# A nanobody against a bacterial DUF3151 domain-containing protein

Target, the DUF3151 domain-containing protein: MAKDPSDVSAPDQENAGEGVVLADSSVISALSAQGREHFNDVAKDHLNSPLVWALLAEGALLTGSESSDMAAYSYASTGVFLGRQLLEEAGWEPGDTLLWQHLPNQGLIRAMRARAQAARRLGAEEESTQLWADLEELCPDLPQ

Starting nanobody, numbered sequentially along the chain: EVQLVESGGGLVQAGGSLRLSCVASGITLSKFGVAWYRQPPGNERDWVATIEDDDTKYADSVKGRFTVSRDNAKNTLYLQMNSLEPEDTATYYCWDELPNIWGQGTLVTVSS

Predicted starting complex, target first:
């Protein structure tokens, strides 16, 4: 509805205006169609995608060694950095949500989660706790 | 809208078989990775089986008893469960890794 002090026009039927939607959708279609075996070929064309870096971080976490956890932290931090730029471009402001149900948002959300997981494994417990708190506030529909 | 819908659960006696289905709508099931998970009552969700680039992988507890497969023409993921045991009792969930989406689940109860 109008936050404008001067009685603005009636709202349209686009009631799905809860939070922003990031510009991170093209890589989803490409990766889903081509599969994991072609990840590097697709990723080279989408290096600014938070999702690319989130997937790298998640893969490193699955390896489970200390060195791969360090790599996961680095990859996830890159994804978060790129995703915050997309947030700014989308007009996100403090208090806005970034909903999981808007599929292009999943890259930044997954990067934040992967960073929190890597931080915990590396012994950075305060950082991990803060990242989870930030994520819960930002993404209230995050699946468990 | 985008969703995954599981079916085929029910009550079965130990030693029996069930076939679960997961139909995707609004998206094509990802070649990147699709899987079955299960959540036993009062417990965390556990991985069961995955198809990734046409390769299958299974949790040790189900190897040799369960078979995961997909039919791309029907946009459907299957789990054939044989030699069921009471510890297989759980809500079974379909999962697509990309985009990361869960189904609503289908309950399987195995009685002795």
């Amino acid at each position: 509805m109008a936050k404008d002090p001067s009685d603005v026009s009636a709202p349209d039927q686009e009631n799905a205006g809860e939070g922003v939607v990031l510009a991170d959708s093209s890589v989803i279609s490409a990766l889903s169609a081509q599969g994991r075996e072609h990840f590097n070929d697709v990723a080279k064309d989408h290096l600014n995608s938070p999702l690319v870096w989130a997937l790298l971080a998640e893969g490193a976490l699955l390896t489970g060694s200390e060195s791969s956890d360090m790599a996961a932290y680095s990859y996830a931090s890159t994804g978060v950095f790129l995703g915050r730029q997309l947030l700014e471009e989308a007009g996100w402001e403090p208090g806005d949500t970034l909903l999981w149900q808007h599929l292009p948002n999943q890259g930044l959300i997954r990067a934040m989660r992967a960073r929190a997981q890597a931080a915990r494994r590396l012994g950075a417990e305060e950082e991990s706790t803060q990242l989870w708190a930030d994520l819960e506030e930002l993404c209230p529909d995050l699946p468990q | 809208e985008v969703q995954l819908v599981e079916s085929g659960g029910g009550l079965v006696q130990a030693g029996g078989s069930l076939r679960l289905s997961c139909v995707a709508s609004g998206i094509t099931l990802s070649k990147f990775g699709v899987a079955w998970y299960r959540q036993p009552p009062g417990n965390e969700r556990d991985w069961v089986a995955t198809i990734e680039d046409d390769d299958t992988k299974y949790a040790d507890s189900v190897k040799g008893r369960f078979t995961v497969s997909r039919d791309n023409a029907k946009n459907t993921l299957y789990l054939q469960m044989n030699s069921l045991e009471p510890e297989d009792t759980a809500t079974y969930y379909c999962w697509d890794e990309l985009p990361n989406i869960w189904g609503q689940g289908t309950l399987v109860t195995v009685s002795s």

No binding measurements entered this account; every structure and effect was a prediction.

## The CDR loops around target Gly35 to Glu37

The first variant changed the binder's serine 30 to threonine, phenylalanine 32 to leucine and aspartate 53 to arginine. Ser30 had touched target Ser32, Phe32 had packed against target Leu31, Gly35, Arg36, Phe39 and Leu55, and Asp53 had hydrogen-bonded to the target backbone at Arg36 and Glu37. The predicted call was sharply reduced binding, so the starting design remained the baseline. No reliable pose emerged, but arginine could hardly have accepted backbone hydrogen bonds as aspartate can.

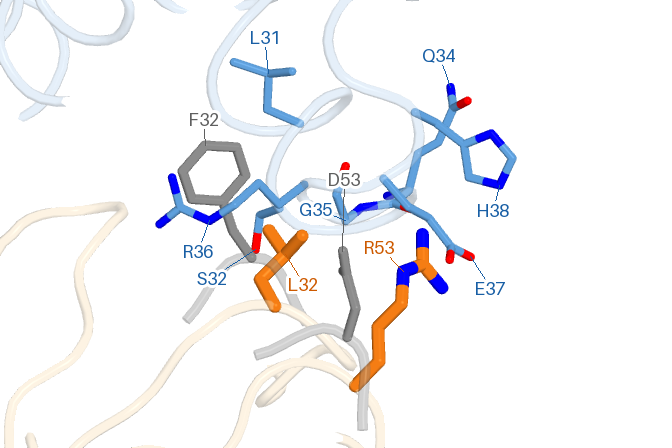
Phenylalanine 32 to leucine and aspartate 53 to arginine, overlaid on the baseline pose near target Leu31, Arg36 and Glu37, with old side chains gray, new ones orange and target residues blue. Here and below, any dashes link polar atoms that lie close in one sampled model; only those that persist from model to model count as bonds in the text.

Next, glutamate 52 to asparagine replaced a salt-bridge partner of target Arg36. Predicted affinity stood below the baseline's. The binder's placement became uncertain, perhaps because asparagine lost the bridge without forming a useful substitute.

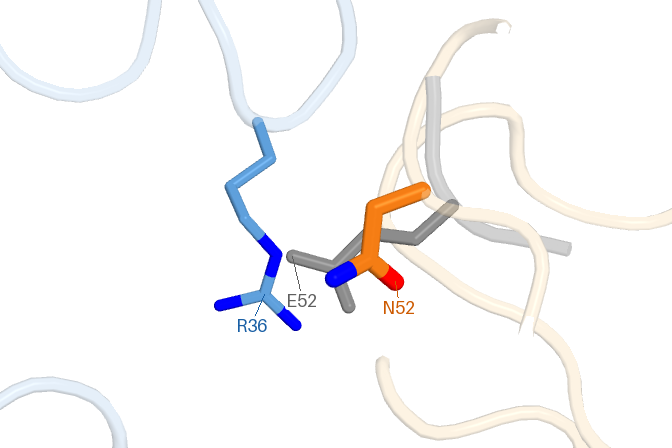
Glutamate 52 to asparagine beside target Arg36.

Lysine 31 to leucine, glutamate 97 to aspartate and asparagine 100 to threonine came together. Lys31 and Glu97 had formed salt bridges with target Glu37 and Arg36, respectively, while Asn100 had made backbone hydrogen bonds with target Trp100 and Gln106. The set pushed predicted binding steeply downward and left no dependable pose. Removing one charge and shortening another's reach may have broken both bridges.

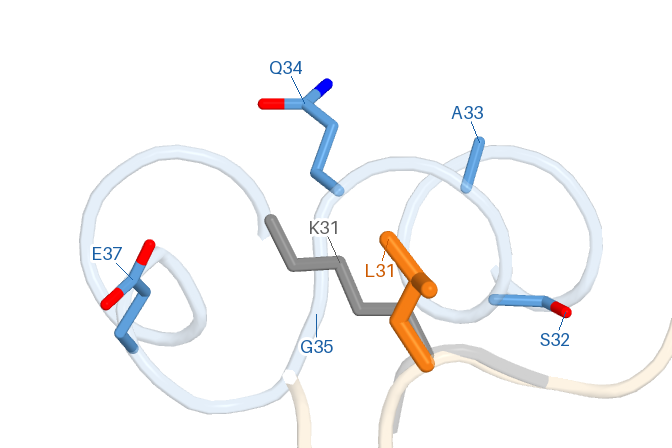
Lysine 31 to leucine, overlaid near target Ser32, Gly35 and Glu37.

## The hydrophobic patch at target Leu31 and Leu55

The following variant changed serine 30 to lysine, phenylalanine 32 to tryptophan and leucine 98 to isoleucine. Ser30 had rested on target Ser32, and Phe32 and Leu98 had shared target Leu31 and Leu55. This was predicted to leave a much poorer binder than the baseline. Without a trustworthy pose, crowding by the larger ring or the branched isoleucine was only a guess.

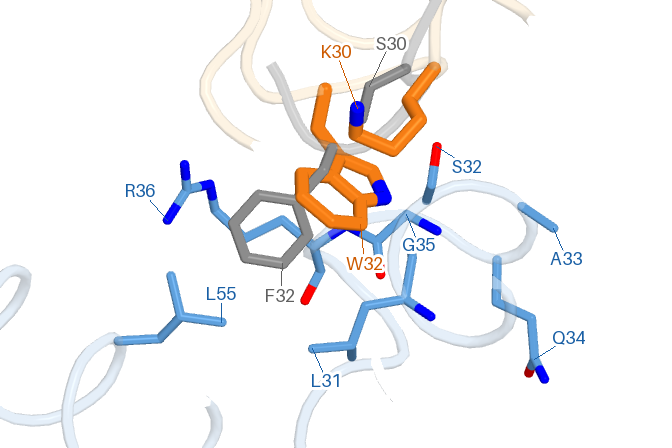
Phenylalanine 32 to tryptophan and serine 30 to lysine, overlaid near target Leu31, Ser32 and Arg36.

Phenylalanine 32 to leucine returned with aspartate 53 to glutamate and leucine 98 to asparagine, altering both residues on the patch and the one gripping the target's Arg36 and Glu37 backbone. The model showed a large loss in affinity and no settled pose. A polar amide probably suited the target's leucines badly, though it was not tested alone.

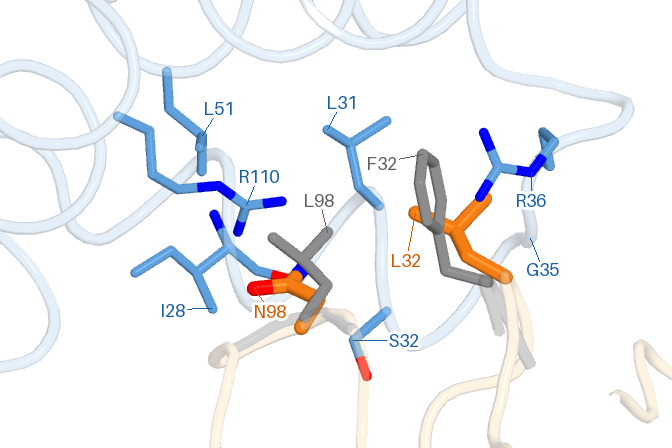
Phenylalanine 32 to leucine and leucine 98 to asparagine, overlaid near target Leu31, Arg36 and Leu51.

Leucine 98 to proline altered only the residue lying against target Leu31, Leu51 and Leu55. In the prediction it strongly disfavored complex formation, and the docking was unresolved. Proline has less reach and restricts the backbone, so both packing and loop shape may have suffered.

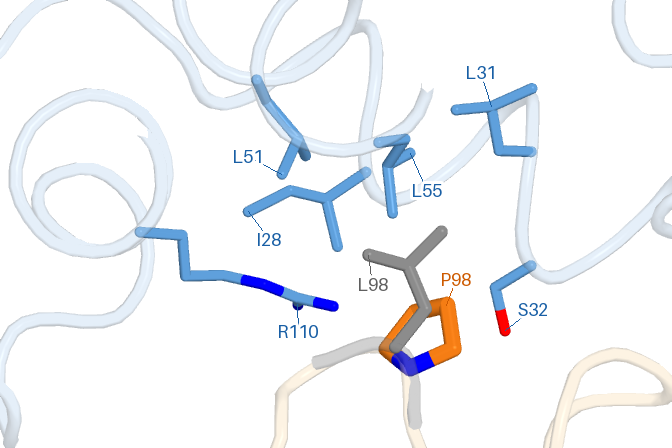
Leucine 98 to proline, overlaid near target Leu31, Leu51 and Leu55.

Serine 30 to threonine, beside target Ser32, was then paired with leucine 98 to tryptophan, on the same three leucines. The predicted call was greatly reduced binding. No credible pose formed, possibly because tryptophan, although hydrophobic, was too bulky for the space.

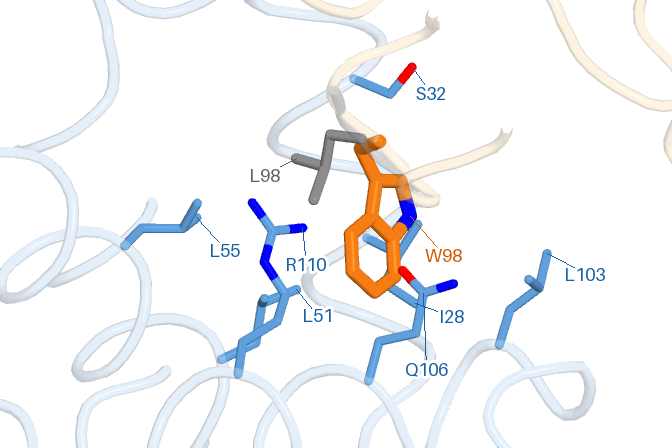
Leucine 98 to tryptophan, overlaid near target Ile28, Leu51 and Leu55.

## The polar contacts and the rim

Glutamate 52 to tyrosine and aspartate 53 to asparagine neutralized two acids that had contacted target Arg36. Predicted affinity stood far below the baseline's, with no secure placement. Tyrosine's bulk or asparagine's weaker hold on the target backbone could have been responsible.

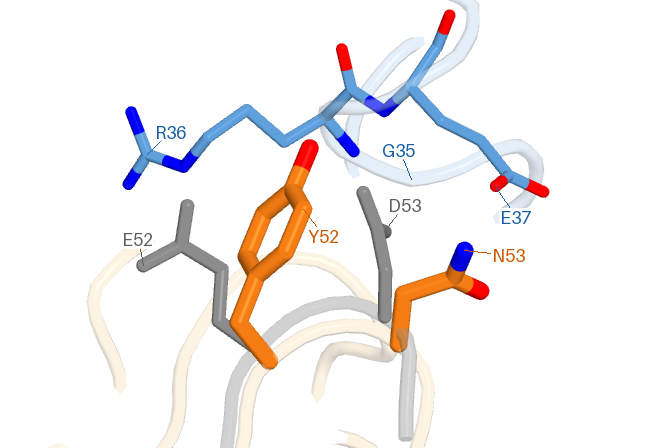
Aspartate 53 to asparagine and glutamate 52 to tyrosine, overlaid near target Gly35, Arg36 and Glu37.

Another variant combined serine 30 to threonine, aspartate 53 to glutamine and asparagine 100 to proline. The old residues had met the target at Ser32, at Gly35 to Glu37, and at Trp100 and Gln106, respectively. Modelled binding was pushed far downward, and the pose was indeterminate. Proline lacks a backbone NH and glutamine outreaches aspartate, so hydrogen bonds may have failed in two places.

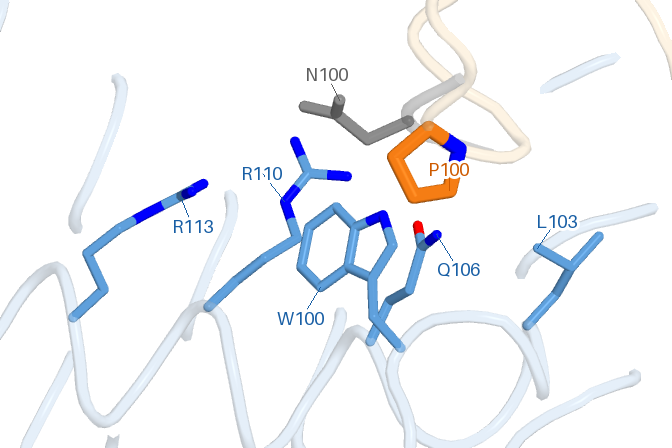
Asparagine 100 to proline, overlaid near target Trp100, Gln106 and Arg110.

Threonine 28 to aspartate changed a CDR1 residue that had only grazed target Ser32. It was predicted to leave a far poorer binder, lacking a reliable pose. So faint a contact did not explain the loss.

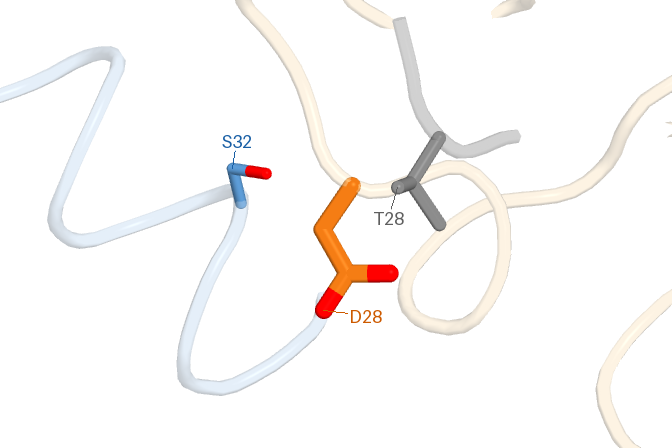
Threonine 28 to aspartate beside target Ser32.

Serine 30 to aspartate, lysine 31 to phenylalanine and phenylalanine 32 to serine rewrote a stretch that had touched target Ser32, paired with target Glu37 and covered the hydrophobic patch. Predictions showed a heavy loss in affinity and no convincing complex. Giving up a salt bridge and nonpolar packing together was a plausible cause.

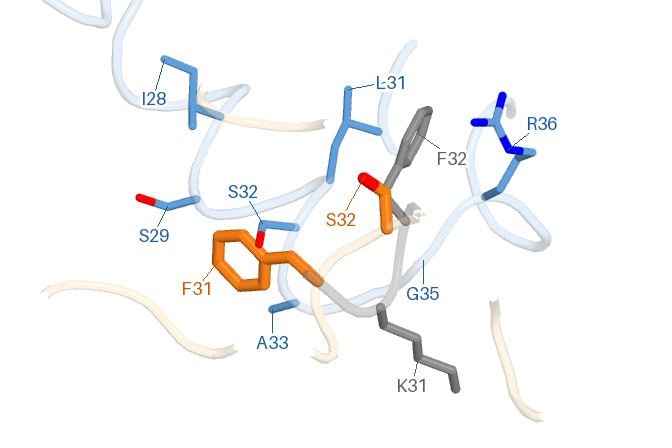
Lysine 31 to phenylalanine and phenylalanine 32 to serine, overlaid near target Leu31, Ser32 and Arg36.

Phenylalanine 32 to leucine and leucine 98 to phenylalanine swapped the side chains sharing target Leu31 and Leu55, while aspartate 53 to asparagine altered the contact with the target's Arg36 and Glu37 backbone. Complex formation was strongly disfavored in the model, and no pose was dependable. Overall hydrophobicity was preserved on the patch, which pointed to shape or to the lost aspartate.

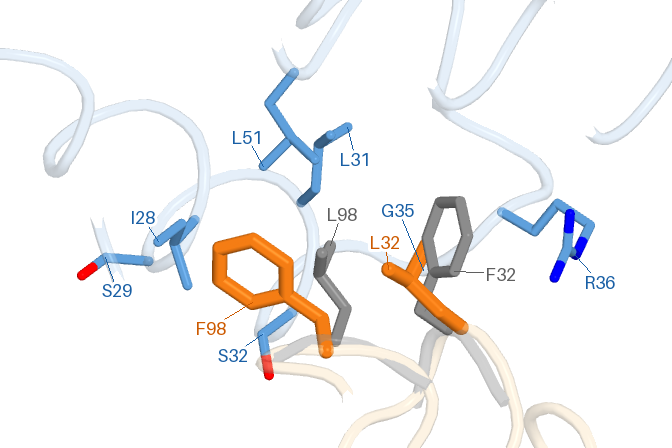
Phenylalanine 32 to leucine and leucine 98 to phenylalanine, overlaid near target Leu31, Arg36 and Leu51.

## The sites at target Arg36 and Trp100

Glutamate 52 to serine accompanied asparagine 100 to aspartate. Glu52 had paired with target Arg36, and Asn100 had engaged target Trp100 and Gln106. The predicted call was enhanced binding, and this variant became the baseline.

Ser52 hydrogen-bonded to target Arg36. Asp100 kept the packing on target Trp100 and the backbone bond to Gln106, but lost the bond to Trp100. Binder Val2 and Ile101 gained contact with target Leu103, while Phe32 left target Phe39. The Glu52 salt bridge was therefore dispensable here. A small hydroxyl may have fitted better than asparagine or tyrosine, though neither replacement could be credited separately.

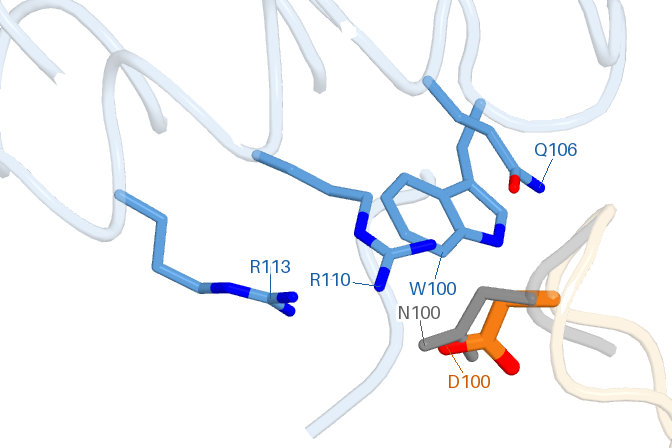
Asparagine 100 to aspartate near target Trp100, Gln106 and Arg110.

On this baseline, phenylalanine 32 to leucine was joined by proline 99 to glutamine. Phe32 had packed on target Leu31 and Arg36, and Pro99 on target Ile28 and Leu103. Predicted affinity stood far below the baseline's, and the pose became uncertain. These neighbors may not have accommodated packing changes in two loops at once.

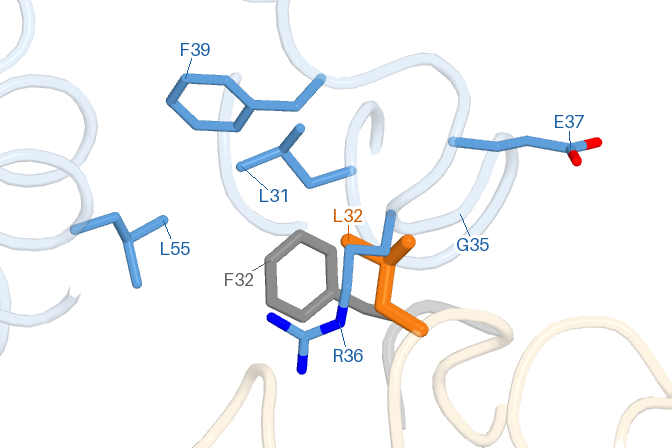
Phenylalanine 32 to leucine, overlaid near target Leu31, Arg36 and Leu55.

Phenylalanine 32 to leucine was next combined with aspartate 54 to arginine and aspartate 100 to glycine. Phe32 had touched target Leu31 and Arg36, Asp54 had lacked a steady partner, and Asp100 had met target Trp100 and Gln106. The trio pushed predicted binding upward and was carried forward.

Leu32 packed on target Arg36 and Leu55 and made a backbone hydrogen bond to Arg36. Arg54 lay against target Arg36 and Glu37, and Gly100 bonded through its backbone to target Trp100. Binder Lys31 traded its bond with target Ser32 for one to the Ala33 backbone, and framework Trp47 reached target Leu62. Arginine's reach and glycine's flexibility may have helped the binder settle differently. Leu32 had appeared only in losing combinations before, so its value seemed to depend on its companions.

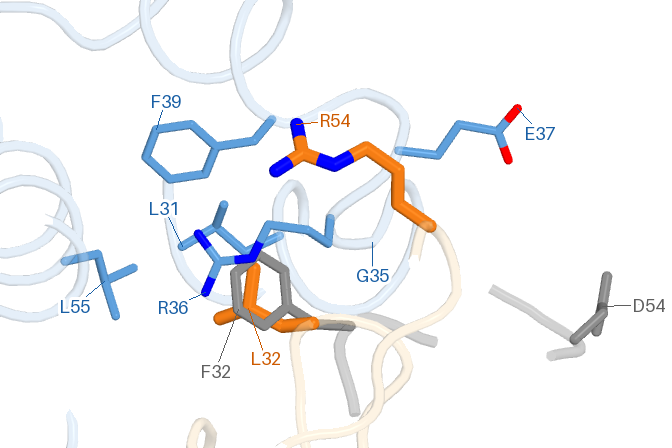
Phenylalanine 32 to leucine and aspartate 54 to arginine near target Arg36, Glu37 and Leu55.

Proline 99 to glutamine was then tried alone. Pro99 now packed on target Leu103 and made a backbone hydrogen bond to target Gln106. The replacement was predicted to leave a better binder, which became the baseline.

Gln99 kept the bond but lost the packing. Binder Glu97 gained contact with target Leu55, and Leu98 with target Ser32, while Asp53 no longer sat close to the like charge of target Glu37. Removing proline may have let CDR3 relax, a benefit that apparently required Arg54, Gly100 or both, given the earlier loss without them.

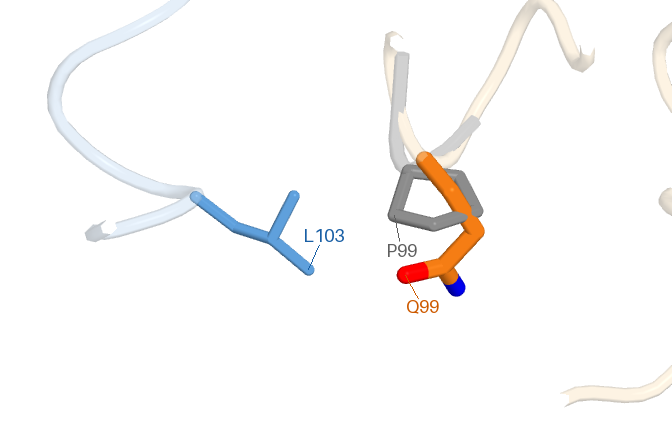
Proline 99 to glutamine beside target Leu103.

Leucine 32 to tyrosine, aspartate 53 to tyrosine and glycine 100 to phenylalanine introduced three rings. Leu32 had packed on target Leu31, Arg36 and Leu55, Asp53 had held the target's Arg36 and Glu37 backbone, and Gly100 had bonded to target Trp100. The model showed a large loss in affinity and no firm pose. Crowding and the loss of Asp53's bonds were both plausible causes.

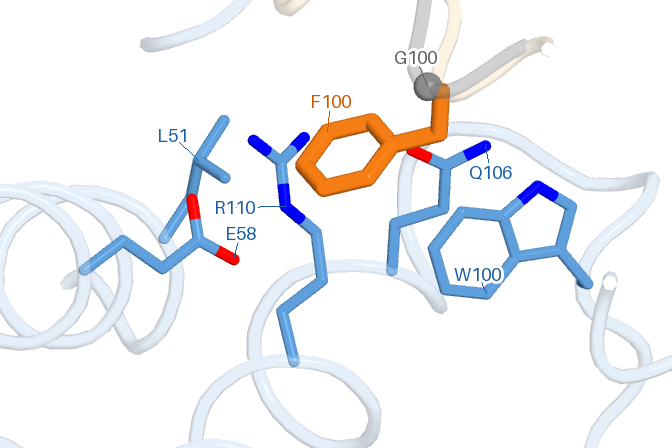
Glycine 100 to phenylalanine, overlaid near target Trp100, Gln106 and Arg110.

Serine 52 to tryptophan enlarged a residue resting against target Arg36. It was predicted to disfavor complex formation severely, with no reliable pose. As with tyrosine earlier, a large ring probably did not fit.

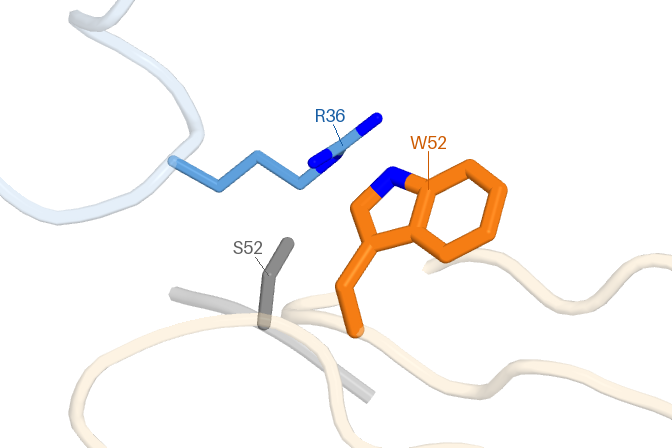
Serine 52 to tryptophan beside target Arg36.

## What the target asked of a binder

The best design carried Leu32, Ser52, Arg54, Gln99 and Gly100, and was predicted to bind far better than the start, with a well-defined interface.

Final sequence: EVQLVESGGGLVQAGGSLRLSCVASGITLSKLGVAWYRQPPGNERDWVATISDRDTKYADSVKGRFTVSRDNAKNTLYLQMNSLEPEDTATYYCWDELQGIWGQGTLVTVSS

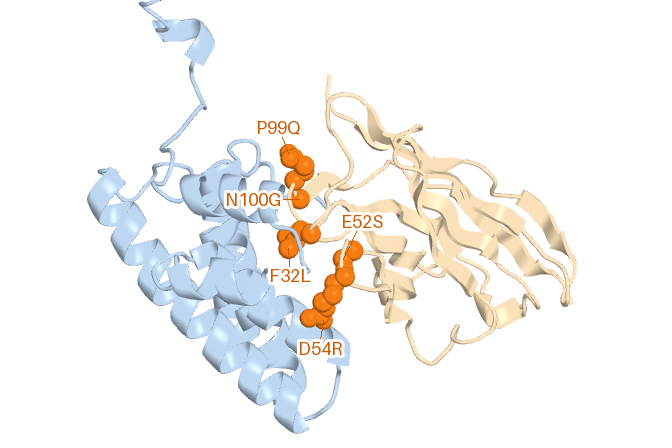
The final complex, with the target pale blue, the binder pale orange and side chains differing from the start as orange spheres.

The predictions favored surrounding target Arg36 with a small residue at binder position 52, a long arginine at 54 and a salt-bridging glutamate at 97. They favored a short carboxylate at 53 to hold the target backbone, although Asp53 was never replaced alone. Around target Leu31 they favored leucine at 98 and, with suitable companions, at 32. Target Trp100 and Gln106 were met by backbone hydrogen bonds from a proline-free Gln99 and Gly100.

The clearest things to avoid, each tested singly, were aspartate at 28, asparagine or tryptophan at 52 and proline at 98. Every variant introducing an aromatic ring also lost ground, though most carried other replacements too.